Student: The target is the IRS-type PTB domain of human Dok-7: RYALGEVHRFHVTVAPGTKLESGPATLHLCNDVLVLARDIPPAVTGQWKLSDLRRYGAVPSGFIFEGGTRCGYWAGVFFLSSAEGEQISFLFDCIVRGISPTKGPF

The starting nanobody is: QWQLVESGGGLVQAGGSLRLSCTASGFTSSIWATGWYRQTAGNEREWVAFINSSGTTLYADSVKGRFTISRDNAKNTVYLQMNSLKPEDTAVYYCATFDNGPRLTASWGQGTPVTVSS

Here is the predicted structure of the unmutated complex.
């Protein structure tokens, strides 16, 4: 199993209408753990394992993911507005495949 | 396996309303979600609203409170009700459907133009 070890951060805006507080936030990705934290005041507002996501992907102007039933309270659909949706999707794809996002496949 | 037709666009004065429709035909059983997007010339498509098969709705901040997405399963149609329109809402509006697979892929309609005059 390939371990990345890197921490990746993306500034995003959480869409309203979910159990998450909407507004500016930072998405942290370390290995297979995804953490969403609002910026002000700083606090973790959600946490997922990538393996527990039912689906994910980049869309124009953002990124969507759905936590399955193994996510418990954090099950559901979440939309993150971001100019970096493709970069987030690339990183998710790399981690699922065990490929370093900074080195790419060799 | 499915085809998308948008309709309902047109010319409207600021403050007015329009209802867009996105009708899917063909093999629609694998559609997990539908979104509305809009695009102005020279720019990327901007997300507007989202509805999935379980009825979850999400909106971009720029349209929250003015736009409502809804679905009529009997007609395989998703609507975007647009109220309190502003000139900034002028764009070609597209619907996109997402299949129920683990990696999202979108299918797009041809678009319906909306012009909001001041």

Tutor: Every structure and binding outcome here is computed, and none is measured.

Student: Numbering sequentially along each chain, does the nanobody's Trp32Asn variant hold onto the target as well as the start?

Tutor: No, it is predicted to hold on far less well. Trp32 in CDR1 lies against the target's strand residues Arg55, Glu66 and Val77, and hydrogen-bonds to Glu66. Asparagine probably cannot cover that surface, and no reliable pose emerges. The start remains the baseline.

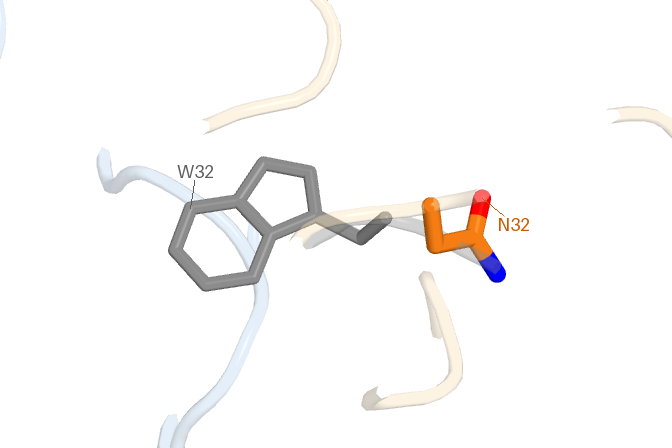
Trp32Asn, with the old binder laid onto the new pose; close-ups show old side chains gray, new ones orange and any nearby target residues blue. The close-ups each come from a single predicted structure, whose polar contacts are dashed; the text counts only contacts that most of the models share.

Student: How does Asn100Tyr compare with the baseline?

Tutor: Its predicted affinity falls far short. Asn100 in CDR3 only grazes target Arg55, yet with tyrosine the binder has no convincing placement. The ring may crowd the loop, but that faint contact doesn't explain the loss.

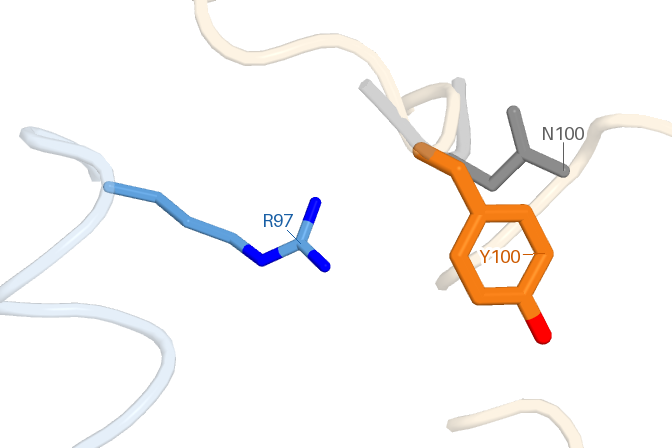
Asn100Tyr near target Arg97, with the old binder overlaid on the new pose.

Student: Would Asn52Val/Gly101Gln/Pro102Lys be a gain or a loss?

Tutor: Neither, as modelled. Val52 in CDR2 sits closer against target Val77. In CDR3, Lys102 keeps proline's backbone bond to target Tyr56, leans on that residue and bonds to the target's Leu53 backbone. However, Gln101 loses glycine's backbone bond to target Arg55, and some packing disappears elsewhere, so the changes may cancel.

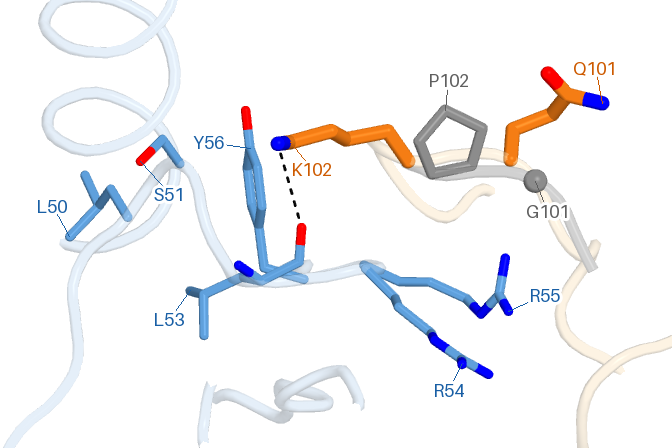
Gly101Gln/Pro102Lys beside target Leu53, Arg55 and Tyr56.

Student: True or false: Trp32Glu binds less tightly than the baseline.

Tutor: True, far less tightly by prediction, with no trustworthy pose. Glutamate could in principle pair with target Arg55, but it removes the broad ring and may repel target Glu66.

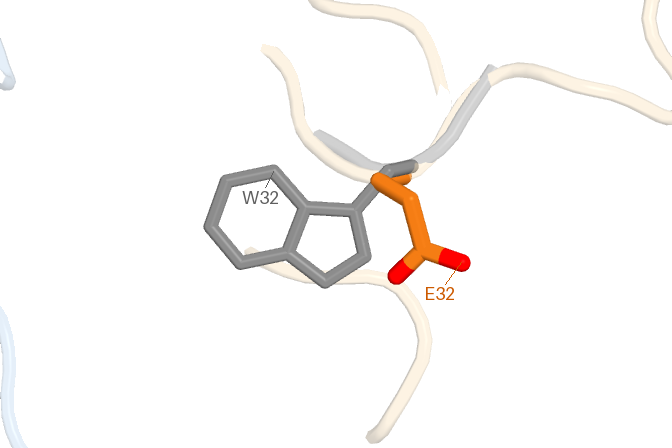
Trp32Glu, with the old binder overlaid on the new pose.

Student: Is Phe50Val/Phe98Ile/Asn100Glu an upgrade or a downgrade?

Tutor: A predicted downgrade. In the baseline, Phe50 in CDR2 rests on target Ile64 and Val77, and Phe98 in CDR3 on target Val59. The variant docks differently, with Val50 on target Phe90, Ile98 on target Ile99 and Pro105, and Glu100 brushing target Arg97. The rings may help fix the original pose, though this trial isolates neither.

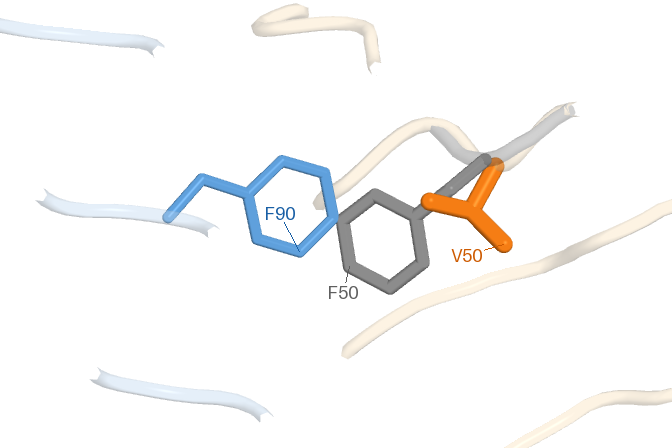
Phe50Val near target Phe90, with the old binder overlaid on the new pose.

Student: Does Ala33Met/Leu104Gly hold on as well as the baseline?

Tutor: No, its computed grip is far weaker, and its placement is uncertain. Ala33 in CDR1 has no steady contact, but Leu104 in CDR3 nestles against target Arg55, Tyr56, Gly57 and Ile64, pairing backbones with Tyr56. Glycine may loosen that packing, or methionine may disturb the neighbouring Trp32.

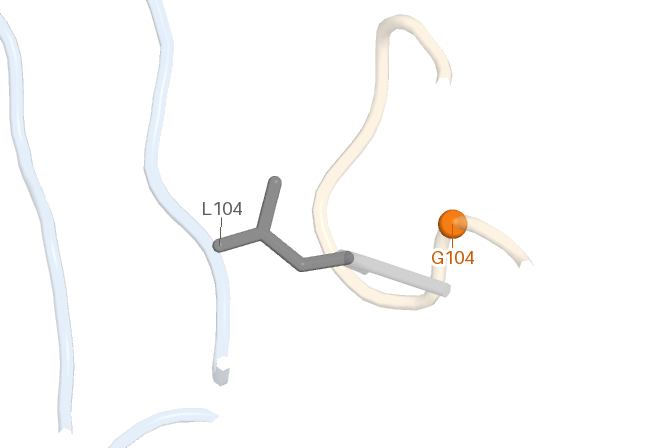
Leu104Gly, with the old binder overlaid on the new pose.

Student: How does Phe98Tyr/Leu104Pro compare?

Tutor: It slightly outperforms the baseline in predicted affinity and replaces it. Tyr98 keeps the contact with target Val59. Pro104, lacking an amide hydrogen, loses the backbone bond to target Tyr56 and rests only on target Arg55, while the binder's Trp32 now also reaches target Ile64. These contacts don't clearly explain the gain.

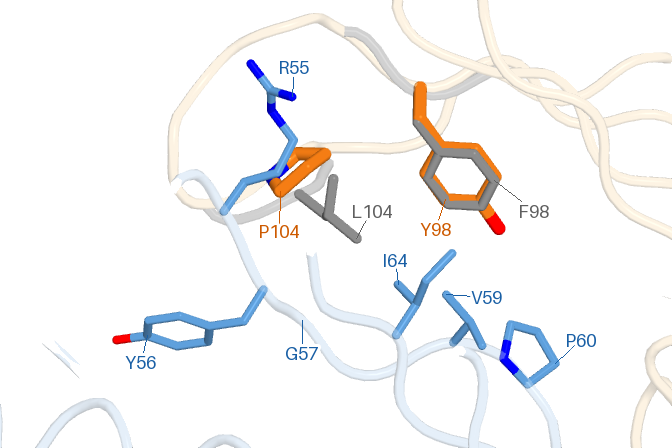
Phe98Tyr/Leu104Pro with target Arg55, Tyr56, Val59 and Ile64.

Student: Would Trp32Ile/Tyr59Phe be a gain or a loss?

Tutor: A large predicted loss, leaving no dependable pose. Tyr59 in CDR2 merely skims target Ala15 and Pro16, so suspicion falls on losing Trp32. Isoleucine is hydrophobic, but offers neither a flat ring nor a hydrogen bond to target Glu66.

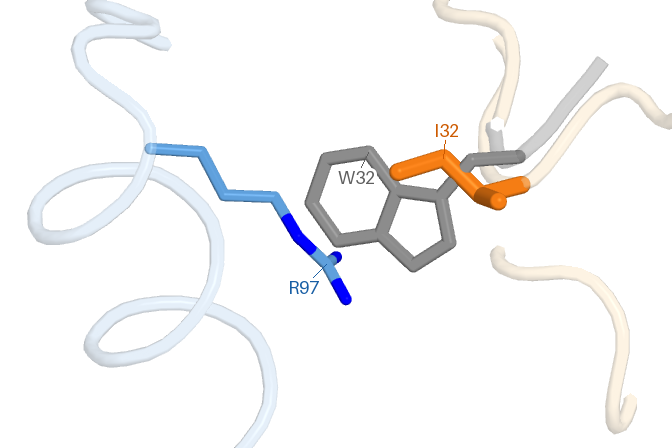
Trp32Ile near target Arg97, with the old binder overlaid on the new pose.

Student: True or false: Thr57Ile binds less tightly.

Tutor: False; modelled binding is roughly equal, and the baseline stays. Either residue at this CDR2 position only brushes target Gly17. Elsewhere the binder gains contacts with target Pro16, Ser61 and Phe79, while its Trp32 slips off target Val77.

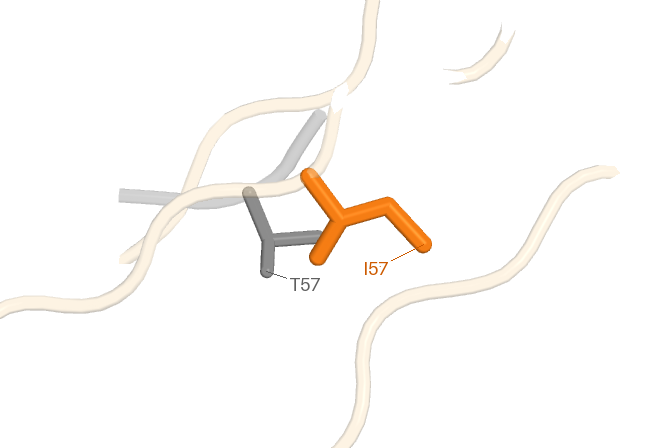
Close-up of the binder's Thr57Ile swap.

Student: Is Asn52Ala an upgrade or a downgrade?

Tutor: A predicted upgrade, and it joins the baseline. Both residues make only glancing contact with target Val77, so the contacts don't explain it. Perhaps a small nonpolar group sits more easily than an amide beside that hydrophobic side chain.

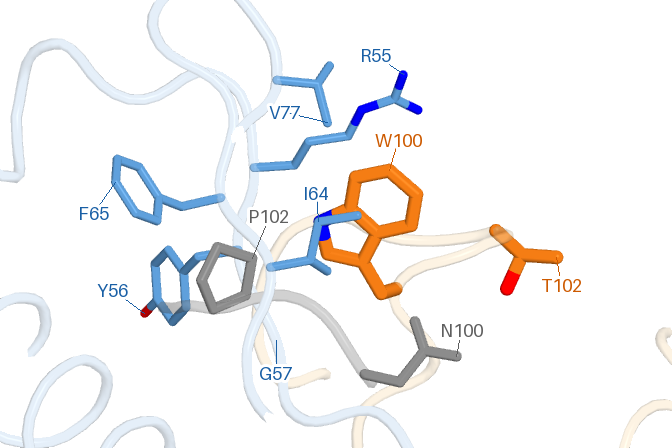
Asn100Trp and Pro102Thr are drawn separately here, near target Arg55, Tyr56 and Ile64, with the old binder overlaid on the new pose.

Student: Stepping back to the baseline just before Asn52Ala, does Asn100Trp/Gly101Met/Pro102Thr hold on as well?

Tutor: No, it is expected to hold on far less well, and it finds no credible pose. In that baseline, the binder's Asn100 and Gly101 bond through their backbones to target Arg55, and Pro102 to target Tyr56. The bulkier replacements may distort this CDR3 turn, though no single swap can be blamed. The Asn52Ala design is the one carried forward.

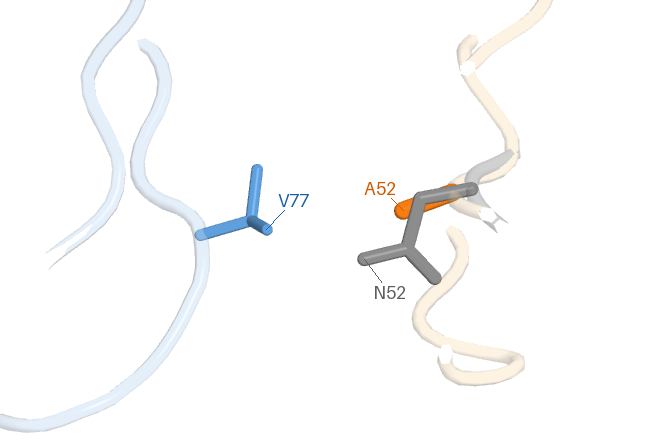
Asn52Ala beside target Val77.

Student: How does Trp32Tyr/Pro104Leu compare with that new baseline?

Tutor: It falls far short in predicted affinity, without a settled pose. Pro104 touches target Arg55, but leucine already fits there in the starting design, making Tyr32 the likelier cause. Even another aromatic may not reproduce tryptophan's reach across target Arg55, Ile64, Glu66 and Val77.

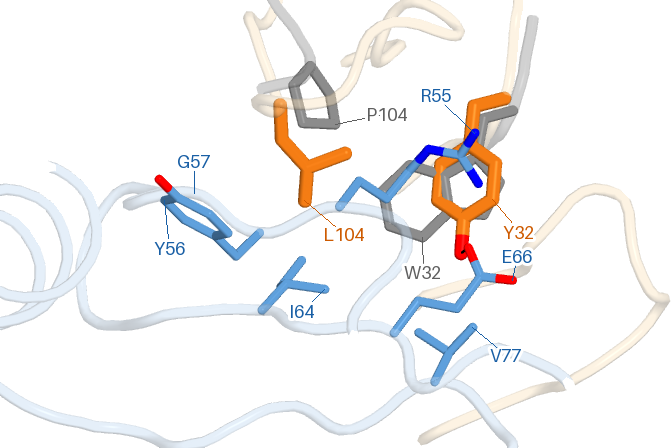
Trp32Tyr/Pro104Leu with target Arg55, Tyr56, Ile64, Glu66 and Val77.

Student: Would Phe50Ile be a gain or a loss?

Tutor: Probably a loss, by prediction. Ile50 keeps target Ile64 but trades target Val77 for Phe79. Among other shifts, the binder's Arg103 loses its hydrogen bond to target Ser89. A ring may fit this hydrophobic strand surface better than a branched chain.

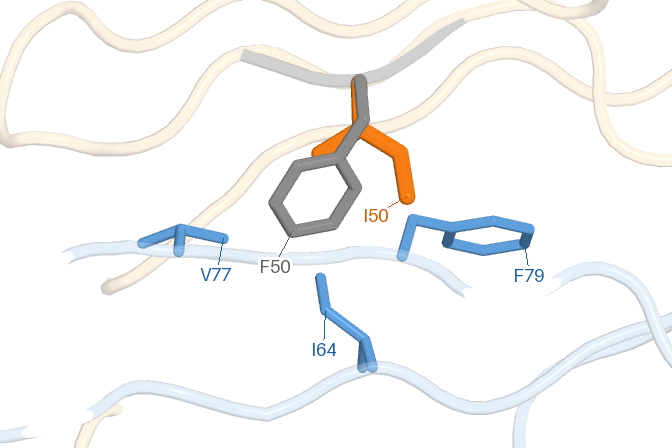
Phe50Ile with target Ile64, Val77 and Phe79.

Student: True or false: Trp32Asn/Pro102Trp/Pro104Trp binds less tightly.

Tutor: True; computed binding is far weaker, and the pose is unreliable. Trp32Asn alone is already damaging in the starting design. Large rings in place of the prolines that meet target Tyr56 and Arg55 don't rescue it, although their own effect can't be separated.

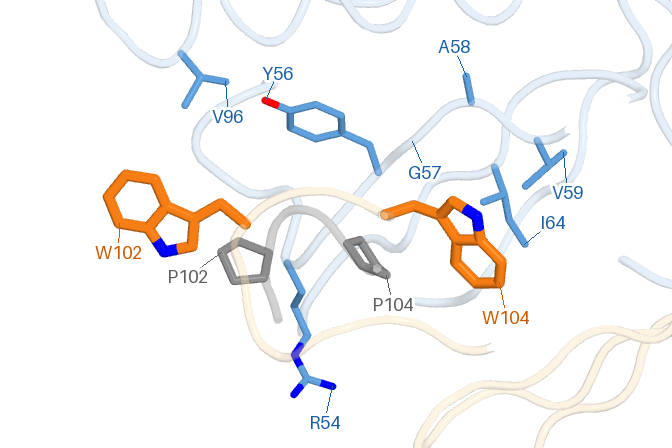
Pro102Trp/Pro104Trp near target Arg54, Tyr56, Val59 and Ile64.

Student: Is Thr28Val/Pro102Arg/Pro104Leu an upgrade or a downgrade?

Tutor: A slight predicted upgrade, which becomes the baseline. Leu104 regains its packing on target Tyr56, Gly57 and Ile64 and its backbone bond to Tyr56, while the binder's Trp32 gives up Ile64. Arg102 keeps its backbone pairing with target Tyr56, lies against that residue, and hydrogen-bonds to the backbones of target Leu50 and Leu53. Val28 in CDR1, like threonine, has no steady contact. This trial can't divide the credit.

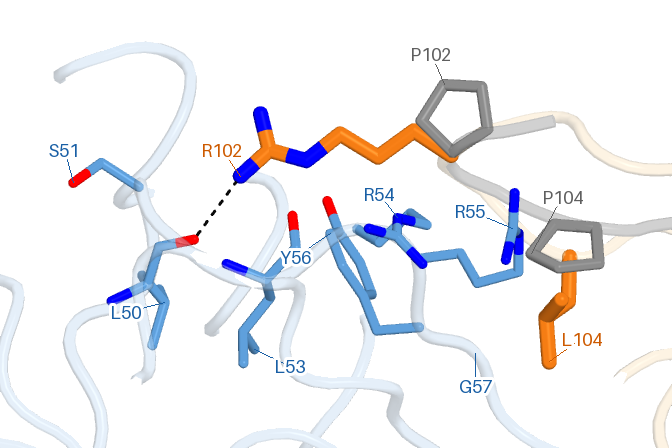
Pro102Arg/Pro104Leu with target Leu50, Leu53, Arg55, Tyr56 and Gly57.

Student: Does Arg103Lys hold on as well as the baseline?

Tutor: Yes, about as well in the prediction, so the baseline keeps arginine. Lysine loses the hydrogen bond to target Ser89 but still lies against target Tyr56 and forms the salt bridge with Asp93 on the target's helix. A long, positive side chain seems to be enough.

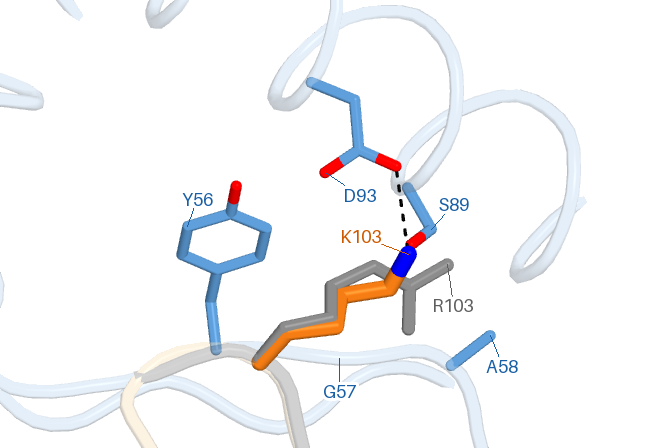
Arg103Lys with target Tyr56, Ser89 and Asp93.

Student: How does Arg102Pro compare?

Tutor: Its modelled affinity closely matches the baseline, which stays. Proline drops the bonds to target Leu50 and Leu53 but keeps the backbone pairing with target Tyr56. Arginine's extra contacts therefore seem to add little, hinting that the earlier gain owes more to its companion swaps, plausibly Pro104Leu.

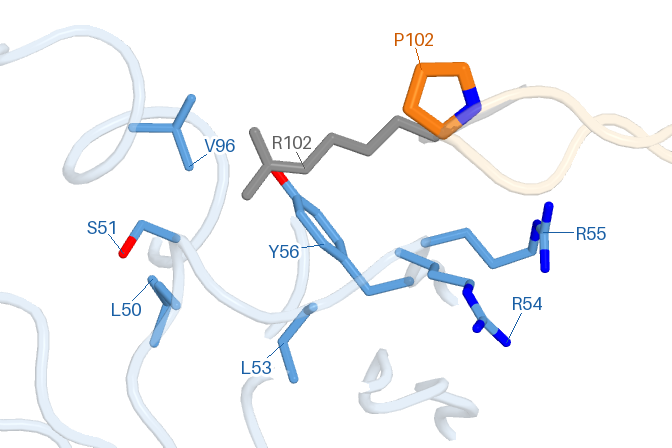
Arg102Pro with target Leu50, Leu53 and Tyr56.

Student: Which design ranks best overall?

Tutor: The one carrying Thr28Val/Asn52Ala/Phe98Tyr/Pro102Arg. It is predicted to bind far better than the start, with moderate confidence in its interface: QWQLVESGGGLVQAGGSLRLSCTASGFVSSIWATGWYRQTAGNEREWVAFIASSGTTLYADSVKGRFTISRDNAKNTVYLQMNSLKPEDTAVYYCATYDNGRRLTASWGQGTPVTVSS

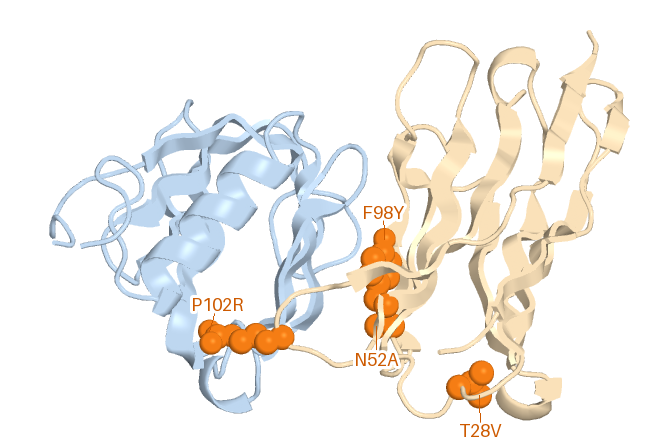
The whole final complex, with the target pale blue, the binder pale orange and side chains that differ from the start as orange spheres.

Student: What does this target want from a binder?

Tutor: The predictions favor tryptophan at binder position 32, covering the target's strands and bonding to its Glu66. Every variant lacking it fares far worse. They also favor phenylalanine at 50 against target Ile64 and Val77, though less firmly, and alanine over asparagine at 52. An aromatic at 98 appears to suit target Val59, while the binder's framework residues Tyr37, Arg45 and Trp108 gather around target Pro60.

In CDR3, they favor a backbone at 100 to 102 that can hydrogen-bond to target Arg55 and Tyr56, with proline or arginine serving at 102. Arginine or lysine at 103 pairs with target Asp93. Leucine at 104 packs more fully than proline, although both are tolerated. The things to avoid are replacing Trp32, putting a large ring at 100 and, on weaker evidence, stripping 104 to glycine or removing the rings at 50 and 98.